Changing a nanobody against a mycobacterial propionyl-CoA carboxylase regulator

Our starting design is a 125-residue nanobody that sits, mainly through CDR2 and CDR3, against helices and an adjoining loop of the propionyl-CoA carboxylase regulator from Mycobacteriaceae. The structures are computed, so every effect on binding is a prediction rather than a measurement.

The target: MRNTRREWDRTVTIDENAIQMRLGANIKACREKLGLAQTTLGERSGIHRTYINQLENGHKNLTVVVLSRLADALGTTPSALTKGILNEEPQDSDTDATG

The starting nanobody: QVQLQESGGGTVQPGGSLKLSCSAAPELIRSGYNFGWFRQAPGQEREFVAGIQWRWGNTYYADSVKGRFTISRDNAMNAVYLQMNSVKAEDTAVYYCAAGRGLGADGNPDLVDYWGQGTQVTVSS

Modelled complex:
């Protein structure tokens, strides 16, 4: 992140809410595929269950460190969890469900 | 150099049992890798069979093998196993051990970083 804004920065707007929703959905899907309760994910990651519930619902902007703790607890990587977070919407979410 | 080495393949009758083994390089285990088994029949794409989280012990399976196959690990031997029970003709394939940091949650072959050489399993009467 830059301290000084430049002209190219003003031509792109990042949709922070959409990113948080997509990242939360990816984390939730991974946890549910494994059959893990939010409490178990919390115990493994050192993150309180209430925070996990909020982040899965798109209400938290995770730090890289928090994301990394979640990835480790889920047996995956930050790269896998962040897949598609800049995409507007998965075109194949109904016909090509991951899982 | 060799990160994963499978063994235990062979011929087994339908309804029978066979146990596959995979020796994993200790550095993969120390580096937080997760493990799985994939298989490939002639003319088919390589498909996921079972996965295991080394650290946490969680397992997950392809629907086609649930209830018949069990994946497990042995910390002392640095080994991953696939116990195959109630085998069917459609289980005939080359079985590959796989390692990937992302394999703990998803059997997507794109998440595999290291493949074994493969071991043949043939189910024949």
């Amino acid at each position: 992140m830059r301290n000084t804004r430049r002209e190219w920065d003003r031509t792109v707007t990042i949709d922070e809410n959409a990113i948080q929703m997509r990242l939360g959905a990816n984390i939730k899907a991974c946890r549910e595929k494994l059959g893990l309760a939010q409490t178990t994910l919390g115990e493994r990651s050192g993150i309180h269950r209430t925070y996990i519930n909020q982040l899965e619902n798109g209400h938290k902007n995770l730090t890289v460190v928090v994301l990394s703790r979640l990835a480790d607890a889920l047996g995956t990587t930050p790269s896998a969890l962040t897949k598609g977070i800049l995409n507007e919407e998965p075109q194949d979410s109904d016909t090509d469900a991951t899982g | 150099q060799v990160q994963l080495q499978e063994s235990g393949g062979g011929t087994v009758q339908p309804g029978g049992s066979l146990k596959l083994s995979c020796s994993a390089a200790p550095e993969l285990i120390r580096s937080g890798y997760n493990f799985g088994w994939f298989r490939q029949a002639p003319g088919q794409e390589r498909e996921f069979v079972a996965g295991i989280q080394w650290r946490w012990g969680n397992t997950y399976y392809a629907d086609s093998v649930k209830g018949r196959f069990t994946i497990s690990r042995d910390n002392a031997m640095n080994a991953v196993y696939l116990q195959m029970n109630s085998v069917k003709a459609e289980d005939t394939a080359v079985y590959y051990c796989a390692a990937g940091r992302g394999l703990g949650a998803d059997g997507n072959p794109d998440l595999v970083d290291y493949w074994g050489q493969g071991t043949q399993v043939t189910v024949s009467s």

Numbering runs sequentially along each chain, not by an antibody scheme. In CDR2, Gln53, Trp56 and Asn58 gather around target Arg44, while Arg55 forms a salt bridge with target Asp72. In CDR3, Arg101 rests on target Thr77, Ala105 on target Leu34, and Asp106 pairs with target Lys33. Binder Asn34 and Gly104 hydrogen-bond to the backbone of target Gly75. We compare each variant with the best design so far, the reference, and every change is in the binder.

After Gln53Ala/Arg55Asn/Gly104Tyr, the predicted affinity is lower. Alanine cannot make glutamine's hydrogen bonds to target Arg44 and Leu74, asparagine lacks the charge that pairs with target Asp72, and tyrosine adds bulk beside target Gly75. Any of these might matter, but the variant has no reliable pose to inspect.

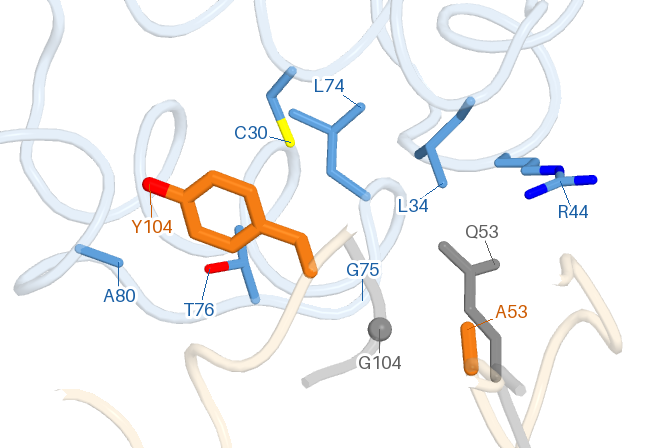
Gln53Ala and Gly104Tyr, with old side chains in gray, new ones in orange, and target residues including Leu34, Arg44 and Gly75 in blue. The close-ups each come from a single predicted structure, whose polar contacts are dashed; the discussion ignores those that don't recur across predictions.

For the Gln53Asn/Trp56His/Asp106Gln variant, binding is expected to deteriorate. In the reference, Trp56 lies against target Arg44 and Ala73 and hydrogen-bonds to the backbone of Asp72. The new contacts are uncertain, though a smaller ring here and the loss of a charge facing target Lys33 are plausible costs.

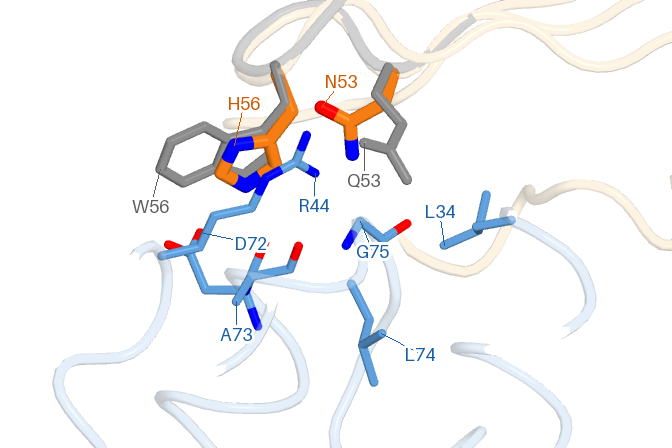
Trp56His and Gln53Asn, laid onto the reference pose, near target Arg44, Asp72 and Ala73.

When Gln53Thr/Arg55Lys/Asn58Asp is introduced, the modelled complex is tighter. Asp58 turns a hydrogen bond with target Arg44 into a salt bridge, and Lys55 keeps the bridge to target Asp72. Thr53 gives up glutamine's hydrogen bonds and most of its packing, and binder Gly104 loses its backbone bond. The new charge pair may outweigh those losses, although it is not tested alone. This becomes the reference.

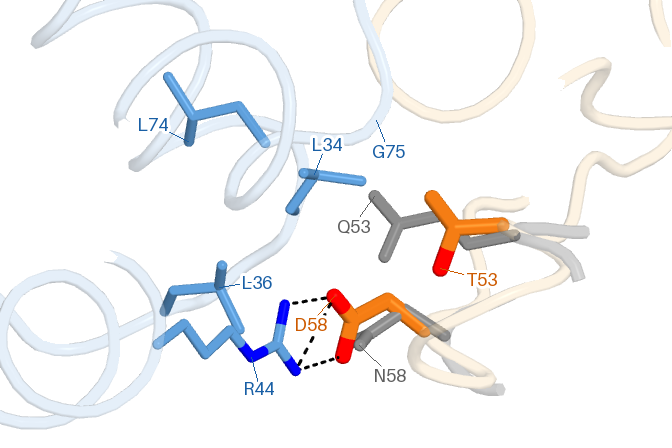
Gln53Thr and Asn58Asp with target Leu34, Arg44, Leu74 and Gly75.

The predicted effect of Thr53Arg on affinity is strongly detrimental. Threonine only grazes target Leu74 and Gly75, and with arginine the nanobody finds no convincing placement. A long, positive side chain probably fits poorly in this partly nonpolar spot.

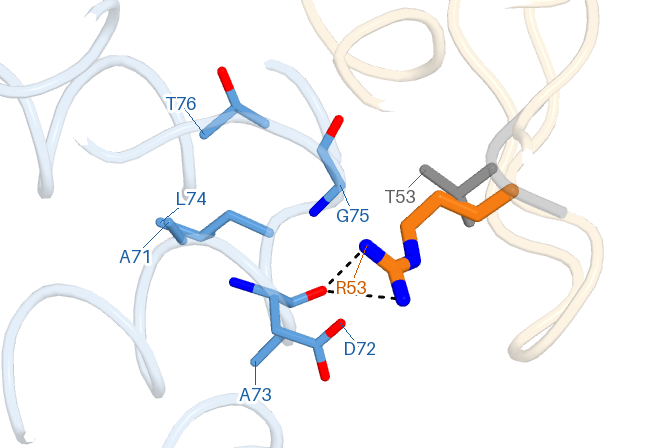
Thr53Arg beside the target stretch from Ala71 to Thr76.

After Gly102Thr, the computed affinity is higher. Glycine only skims target Gly75 and Thr76, whereas threonine settles against target Ala80. A small side chain seems to fill unused space, and we carry it forward.

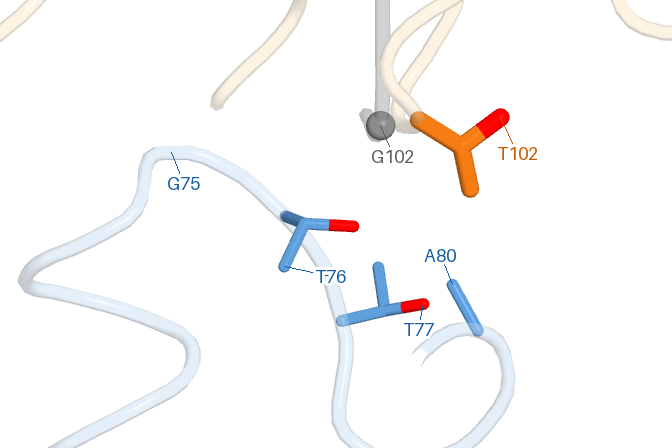
Gly102Thr with target Gly75, Thr76, Thr77 and Ala80.

For the Asn34Leu/Trp56Tyr/Ala105Pro variant, predicted binding deteriorates sharply. Leucine cannot make asparagine's hydrogen bond to target Gly75, tyrosine reshapes the ring against target Arg44, and proline constrains CDR3. Without a dependable pose, we cannot divide the blame.

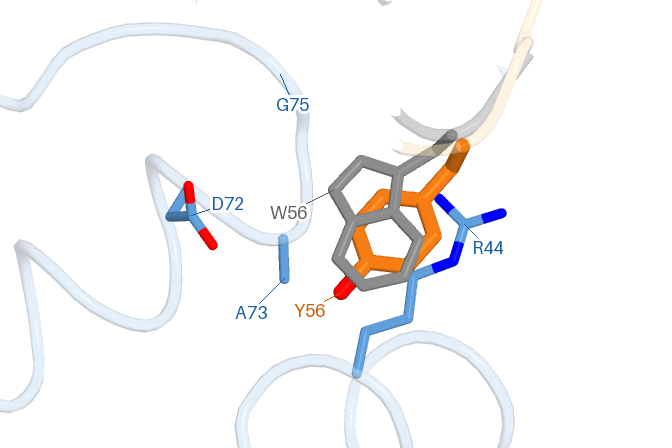
Trp56Tyr with target Arg44, Asp72 and Ala73.

When Thr53Leu/Gly104Phe is introduced, the complex is predicted to be tighter. Leu53 nestles against target Leu34 and Gly75, which threonine hardly reaches, while position 104 has no lasting contact before or after. Better hydrophobic packing is a natural reading, but phenylalanine could also influence the loop. Both changes enter the reference.

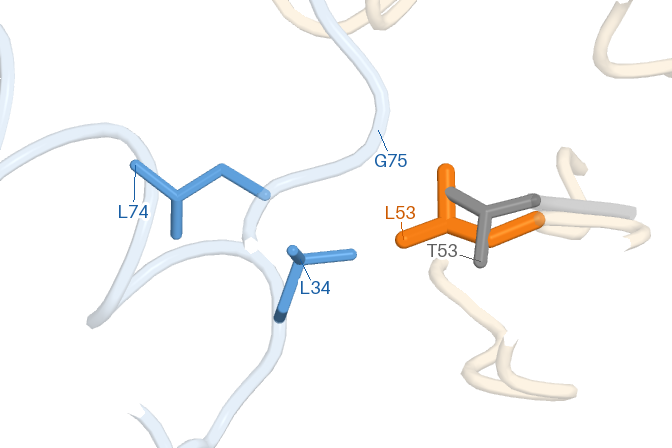
Thr53Leu with target Leu34, Leu74 and Gly75.

From Arg30Ser, essentially no effect on affinity is expected. Neither side chain at this CDR1 position holds a contact with the target, and the reference keeps its arginine.

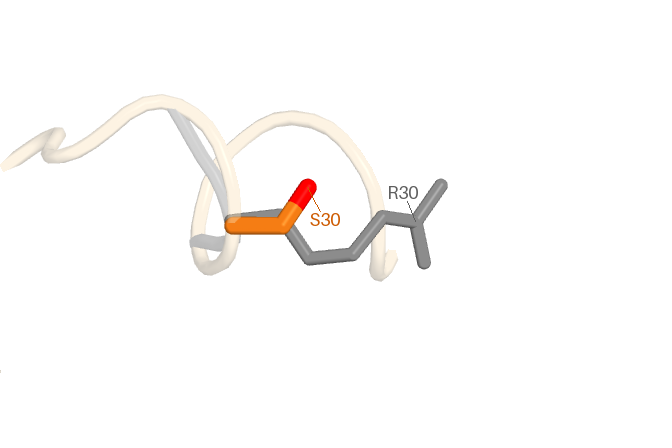
Arg30Ser, with no target residue near enough to draw.

After Asp58Tyr/Thr102Val/Leu103Arg, the predicted affinity is much lower. The variant removes the charge that pairs with target Arg44 and the hydroxyl of the residue against target Ala80. It also puts a positive charge where Leu103 covers target Cys30 and Leu34. No trustworthy pose emerges, so these remain possible causes.

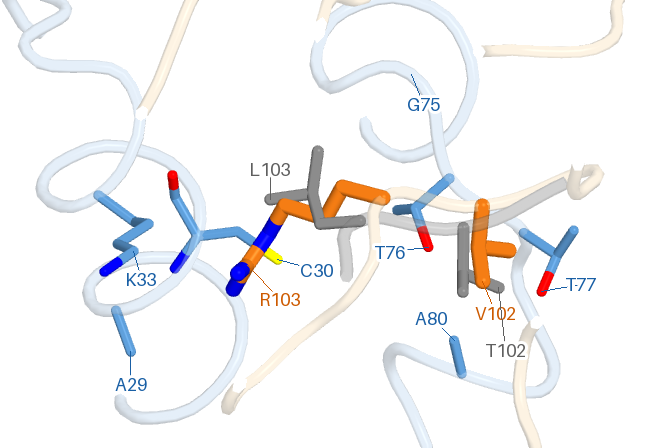
Leu103Arg and Thr102Val, superimposed on the reference pose, near target Cys30, Lys33 and Ala80.

For the Leu53Met/Thr102Phe/Leu103Phe variant, modelled binding deteriorates greatly. The reference residues fit against target Leu34, Gly75, Ala80 and Cys30, and their longer or bulkier replacements leave the pose unresolved. All are hydrophobic, which suggests that shape matters as well.

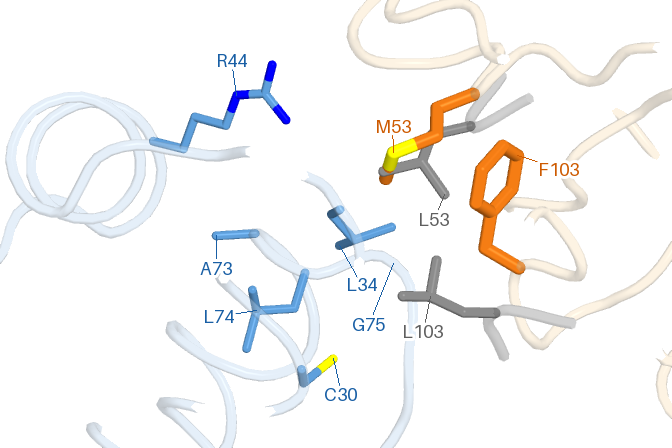
Leu53Met and Leu103Phe with target Cys30, Leu34 and Gly75.

When Lys55Arg/Leu103Tyr is introduced, the computed complex is far weaker. Arg55 preserves the bridge to target Asp72. Tyr103 still meets target Cys30 but trades Leu34 for Lys33, while binder Ala105 leaves target Lys33 and binder Thr102 gains target Thr76. Losing the leucine-to-leucine contact may hurt, though these shifts hardly explain so large a drop.

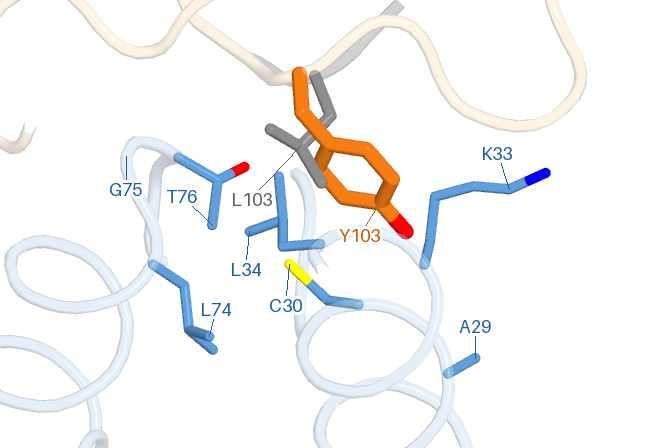
Leu103Tyr with target Cys30, Lys33 and Leu34.

The expected effect of Tyr60Ser on affinity is detrimental. The tyrosine lies against target Leu34, whereas serine only brushes target Lys33. Binder Thr102 and Leu103 also lose their contacts with target Ala80 and Cys30, respectively, so this CDR2 ring may help seat CDR3 too.

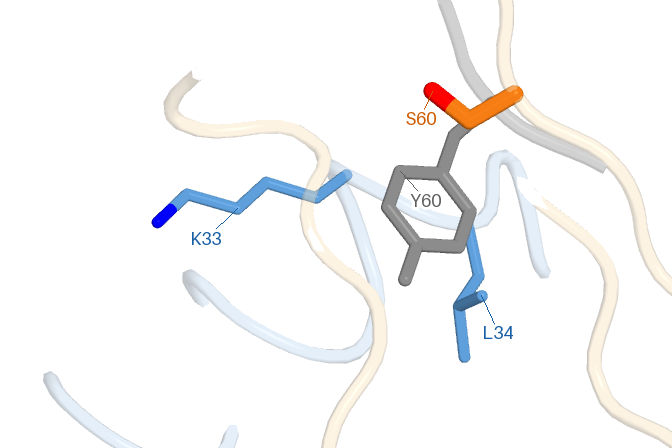
Tyr60Ser with target Lys33 and Leu34.

After Asp58Tyr/Leu103Tyr, the modelled affinity is much lower. Large rings replace both the acid paired with target Arg44 and the leucine on target Cys30 and Leu34. Lost charge and crowding are reasonable guesses, but the pose is too uncertain to confirm either.

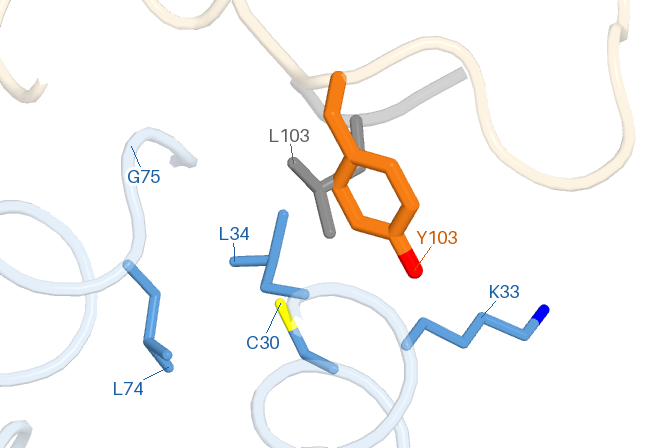
Leu103Tyr among target Cys30, Lys33, Leu34 and Leu74.

For the Ala105Glu/Pro109Val/Leu111Ala variant, binding is predicted to improve. You might expect Glu105 to pair with target Lys33, yet it makes less contact there than alanine does, and positions 109 and 111 stay off the interface. Instead, the backbone of binder Phe104 gains a hydrogen bond to target Lys33, and binder Asp58 gains packing against target Leu34. The benefit may be indirect, through how CDR3 settles. All three changes join the reference.

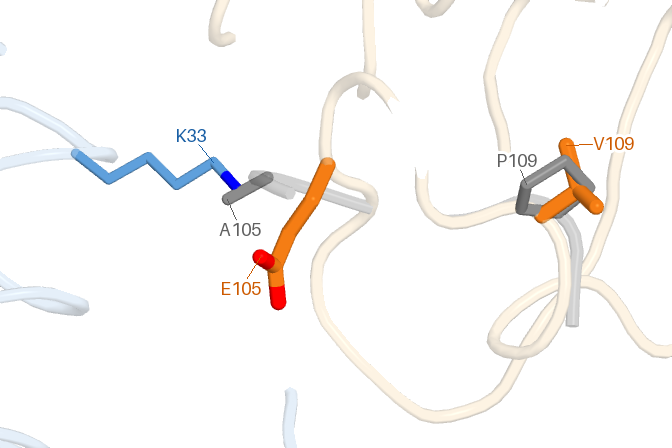
Ala105Glu and Pro109Val with target Lys33.

When Trp56Glu is introduced, the predicted complex is far weaker, with no well-defined pose. Glutamate offers neither the broad ring that covers target Arg44 and Ala73 nor a side-chain donor for the backbone of Asp72. That target aspartate may also repel it.

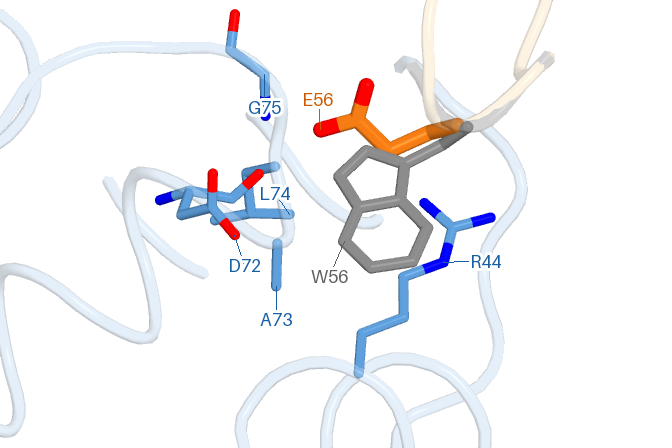
Trp56Glu, laid onto the reference pose, with target Arg44, Asp72 and Ala73.

The computed effect of Leu53Met/Leu103Tyr/Phe104Gln on affinity is strongly detrimental. Met53 keeps leucine's contacts and adds target Leu74, Tyr103 leaves target Cys30 but gains a backbone bond to Gly75, and Gln104 loses the bond to target Lys33. Binder Thr102 comes off target Ala80, while binder Asp106 gains a salt bridge with target Lys33. Such mixed shifts do not clearly account for the drop.

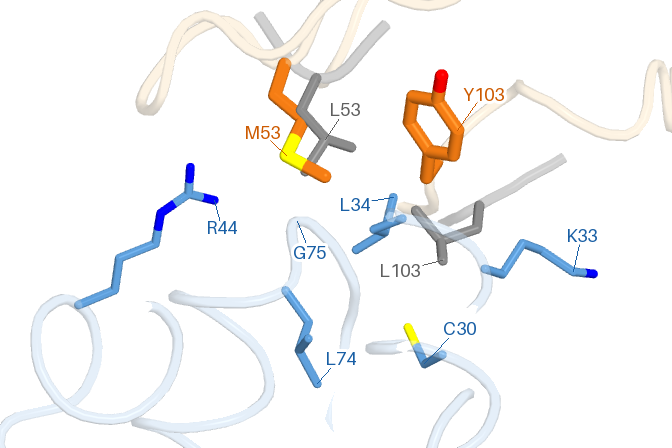
Leu53Met and Leu103Tyr with target Cys30, Leu34, Leu74 and Gly75.

After Asp58Glu/Thr59Val, the expected affinity is lower. Glu58 keeps the bridge to target Arg44 and the contact with Leu34, even adding Leu36, while Val59 loses only a glancing touch on target Leu34. The contacts do not explain this result.

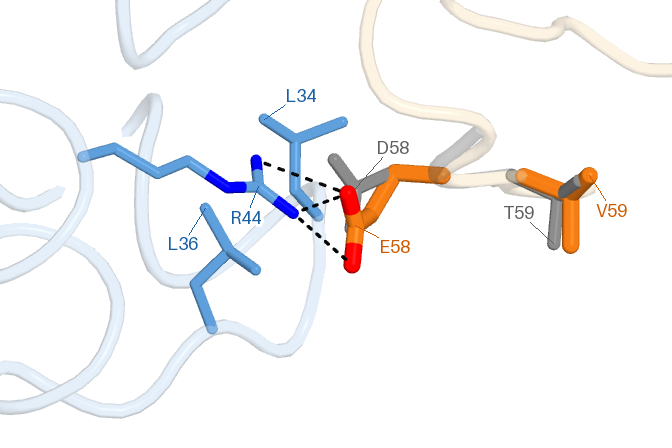
Asp58Glu and Thr59Val with target Leu34, Leu36 and Arg44.

For the Tyr60Gln/Leu103Arg/Phe104Ser variant, predicted binding deteriorates. Gln60 scarcely reaches target Lys33 and Leu34, where tyrosine rests. Arg103 still contacts target Cys30 and Leu34 but brings its positive charge near target Lys33. Ser104 loses the backbone bond to that lysine, and binder Thr102 leaves target Ala80. Lost contacts and repulsion may both contribute.

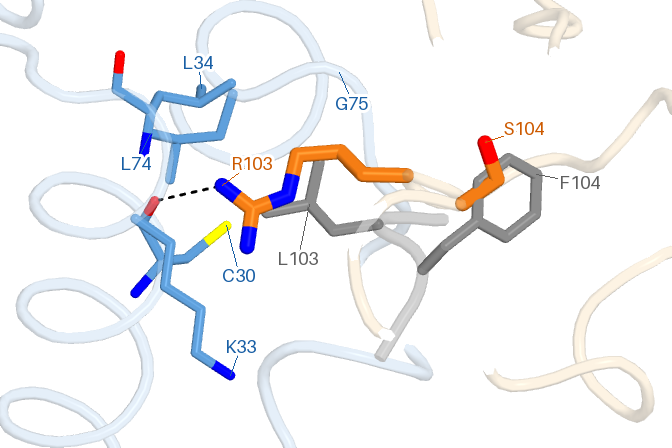
Leu103Arg and Phe104Ser with target Cys30, Lys33 and Leu34.

When Leu53Ala/Phe104Tyr/Glu105Asp is introduced, the modelled complex is far weaker. Tyr104 keeps the backbone bond to target Lys33, and Asp105 gains a salt bridge with it. But Ala53 no longer reaches target Leu34, and binder Thr102 again loses target Ala80. The new charge pair apparently cannot make up for the missing packing.

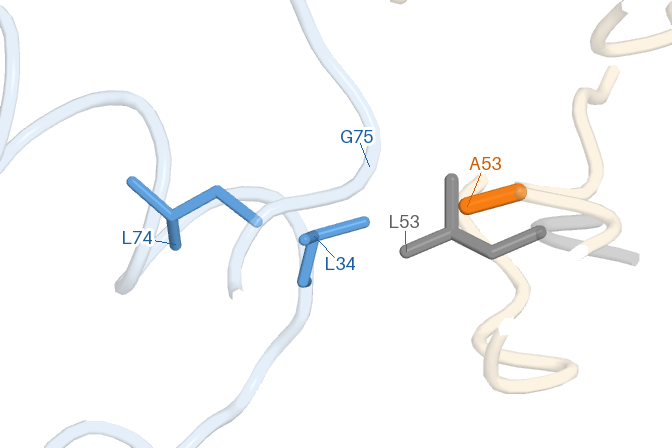
Leu53Ala with target Leu34, Leu74 and Gly75.

The best design overall is therefore the reference formed by adding Ala105Glu/Pro109Val/Leu111Ala. Relative to the start, it also carries Gln53Leu/Arg55Lys/Asn58Asp/Gly102Thr/Gly104Phe. It is predicted to bind far better than the starting nanobody, with a confidently modelled interface.

Its sequence: QVQLQESGGGTVQPGGSLKLSCSAAPELIRSGYNFGWFRQAPGQEREFVAGILWKWGDTYYADSVKGRFTISRDNAMNAVYLQMNSVKAEDTAVYYCAAGRTLFEDGNVDAVDYWGQGTQVTVSS

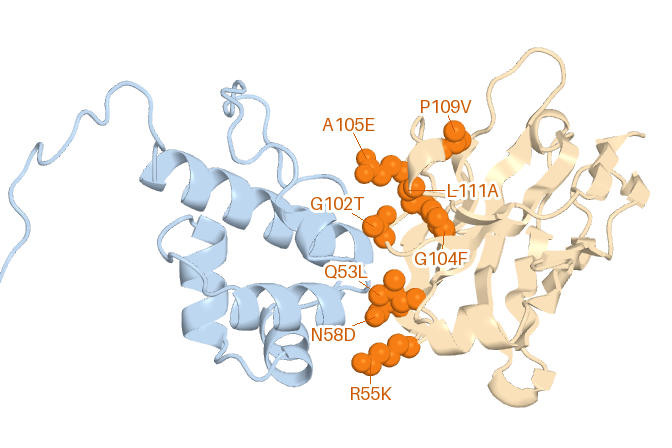
The whole final complex, with the target in pale blue, the binder in pale orange, and side chains that differ from the start as orange spheres.

So what does this target want? In CDR2, the predictions favor leucine at 53 and tyrosine at 60 against target Leu34, tryptophan at 56 across target Arg44 and Ala73, and complementary charges: lysine at 55 for target Asp72 and aspartate at 58 for target Arg44. In CDR3, they favor a small threonine at 102 against target Ala80, leucine at 103 on target Cys30 and Leu34, and a backbone at 104 placed to hydrogen-bond with target Lys33. Binder Asn34 keeps its bond to target Gly75.

They disfavor arginine at 53, glutamate at 56 and serine at 60. Variants with a ring or arginine at 103, or without aspartate at 58 once it is in place, also fare worse, though those changes always come with others. Above all, the predictions favor preserving the fit around target Leu34 and Ala80 over simply adding bulk or charge.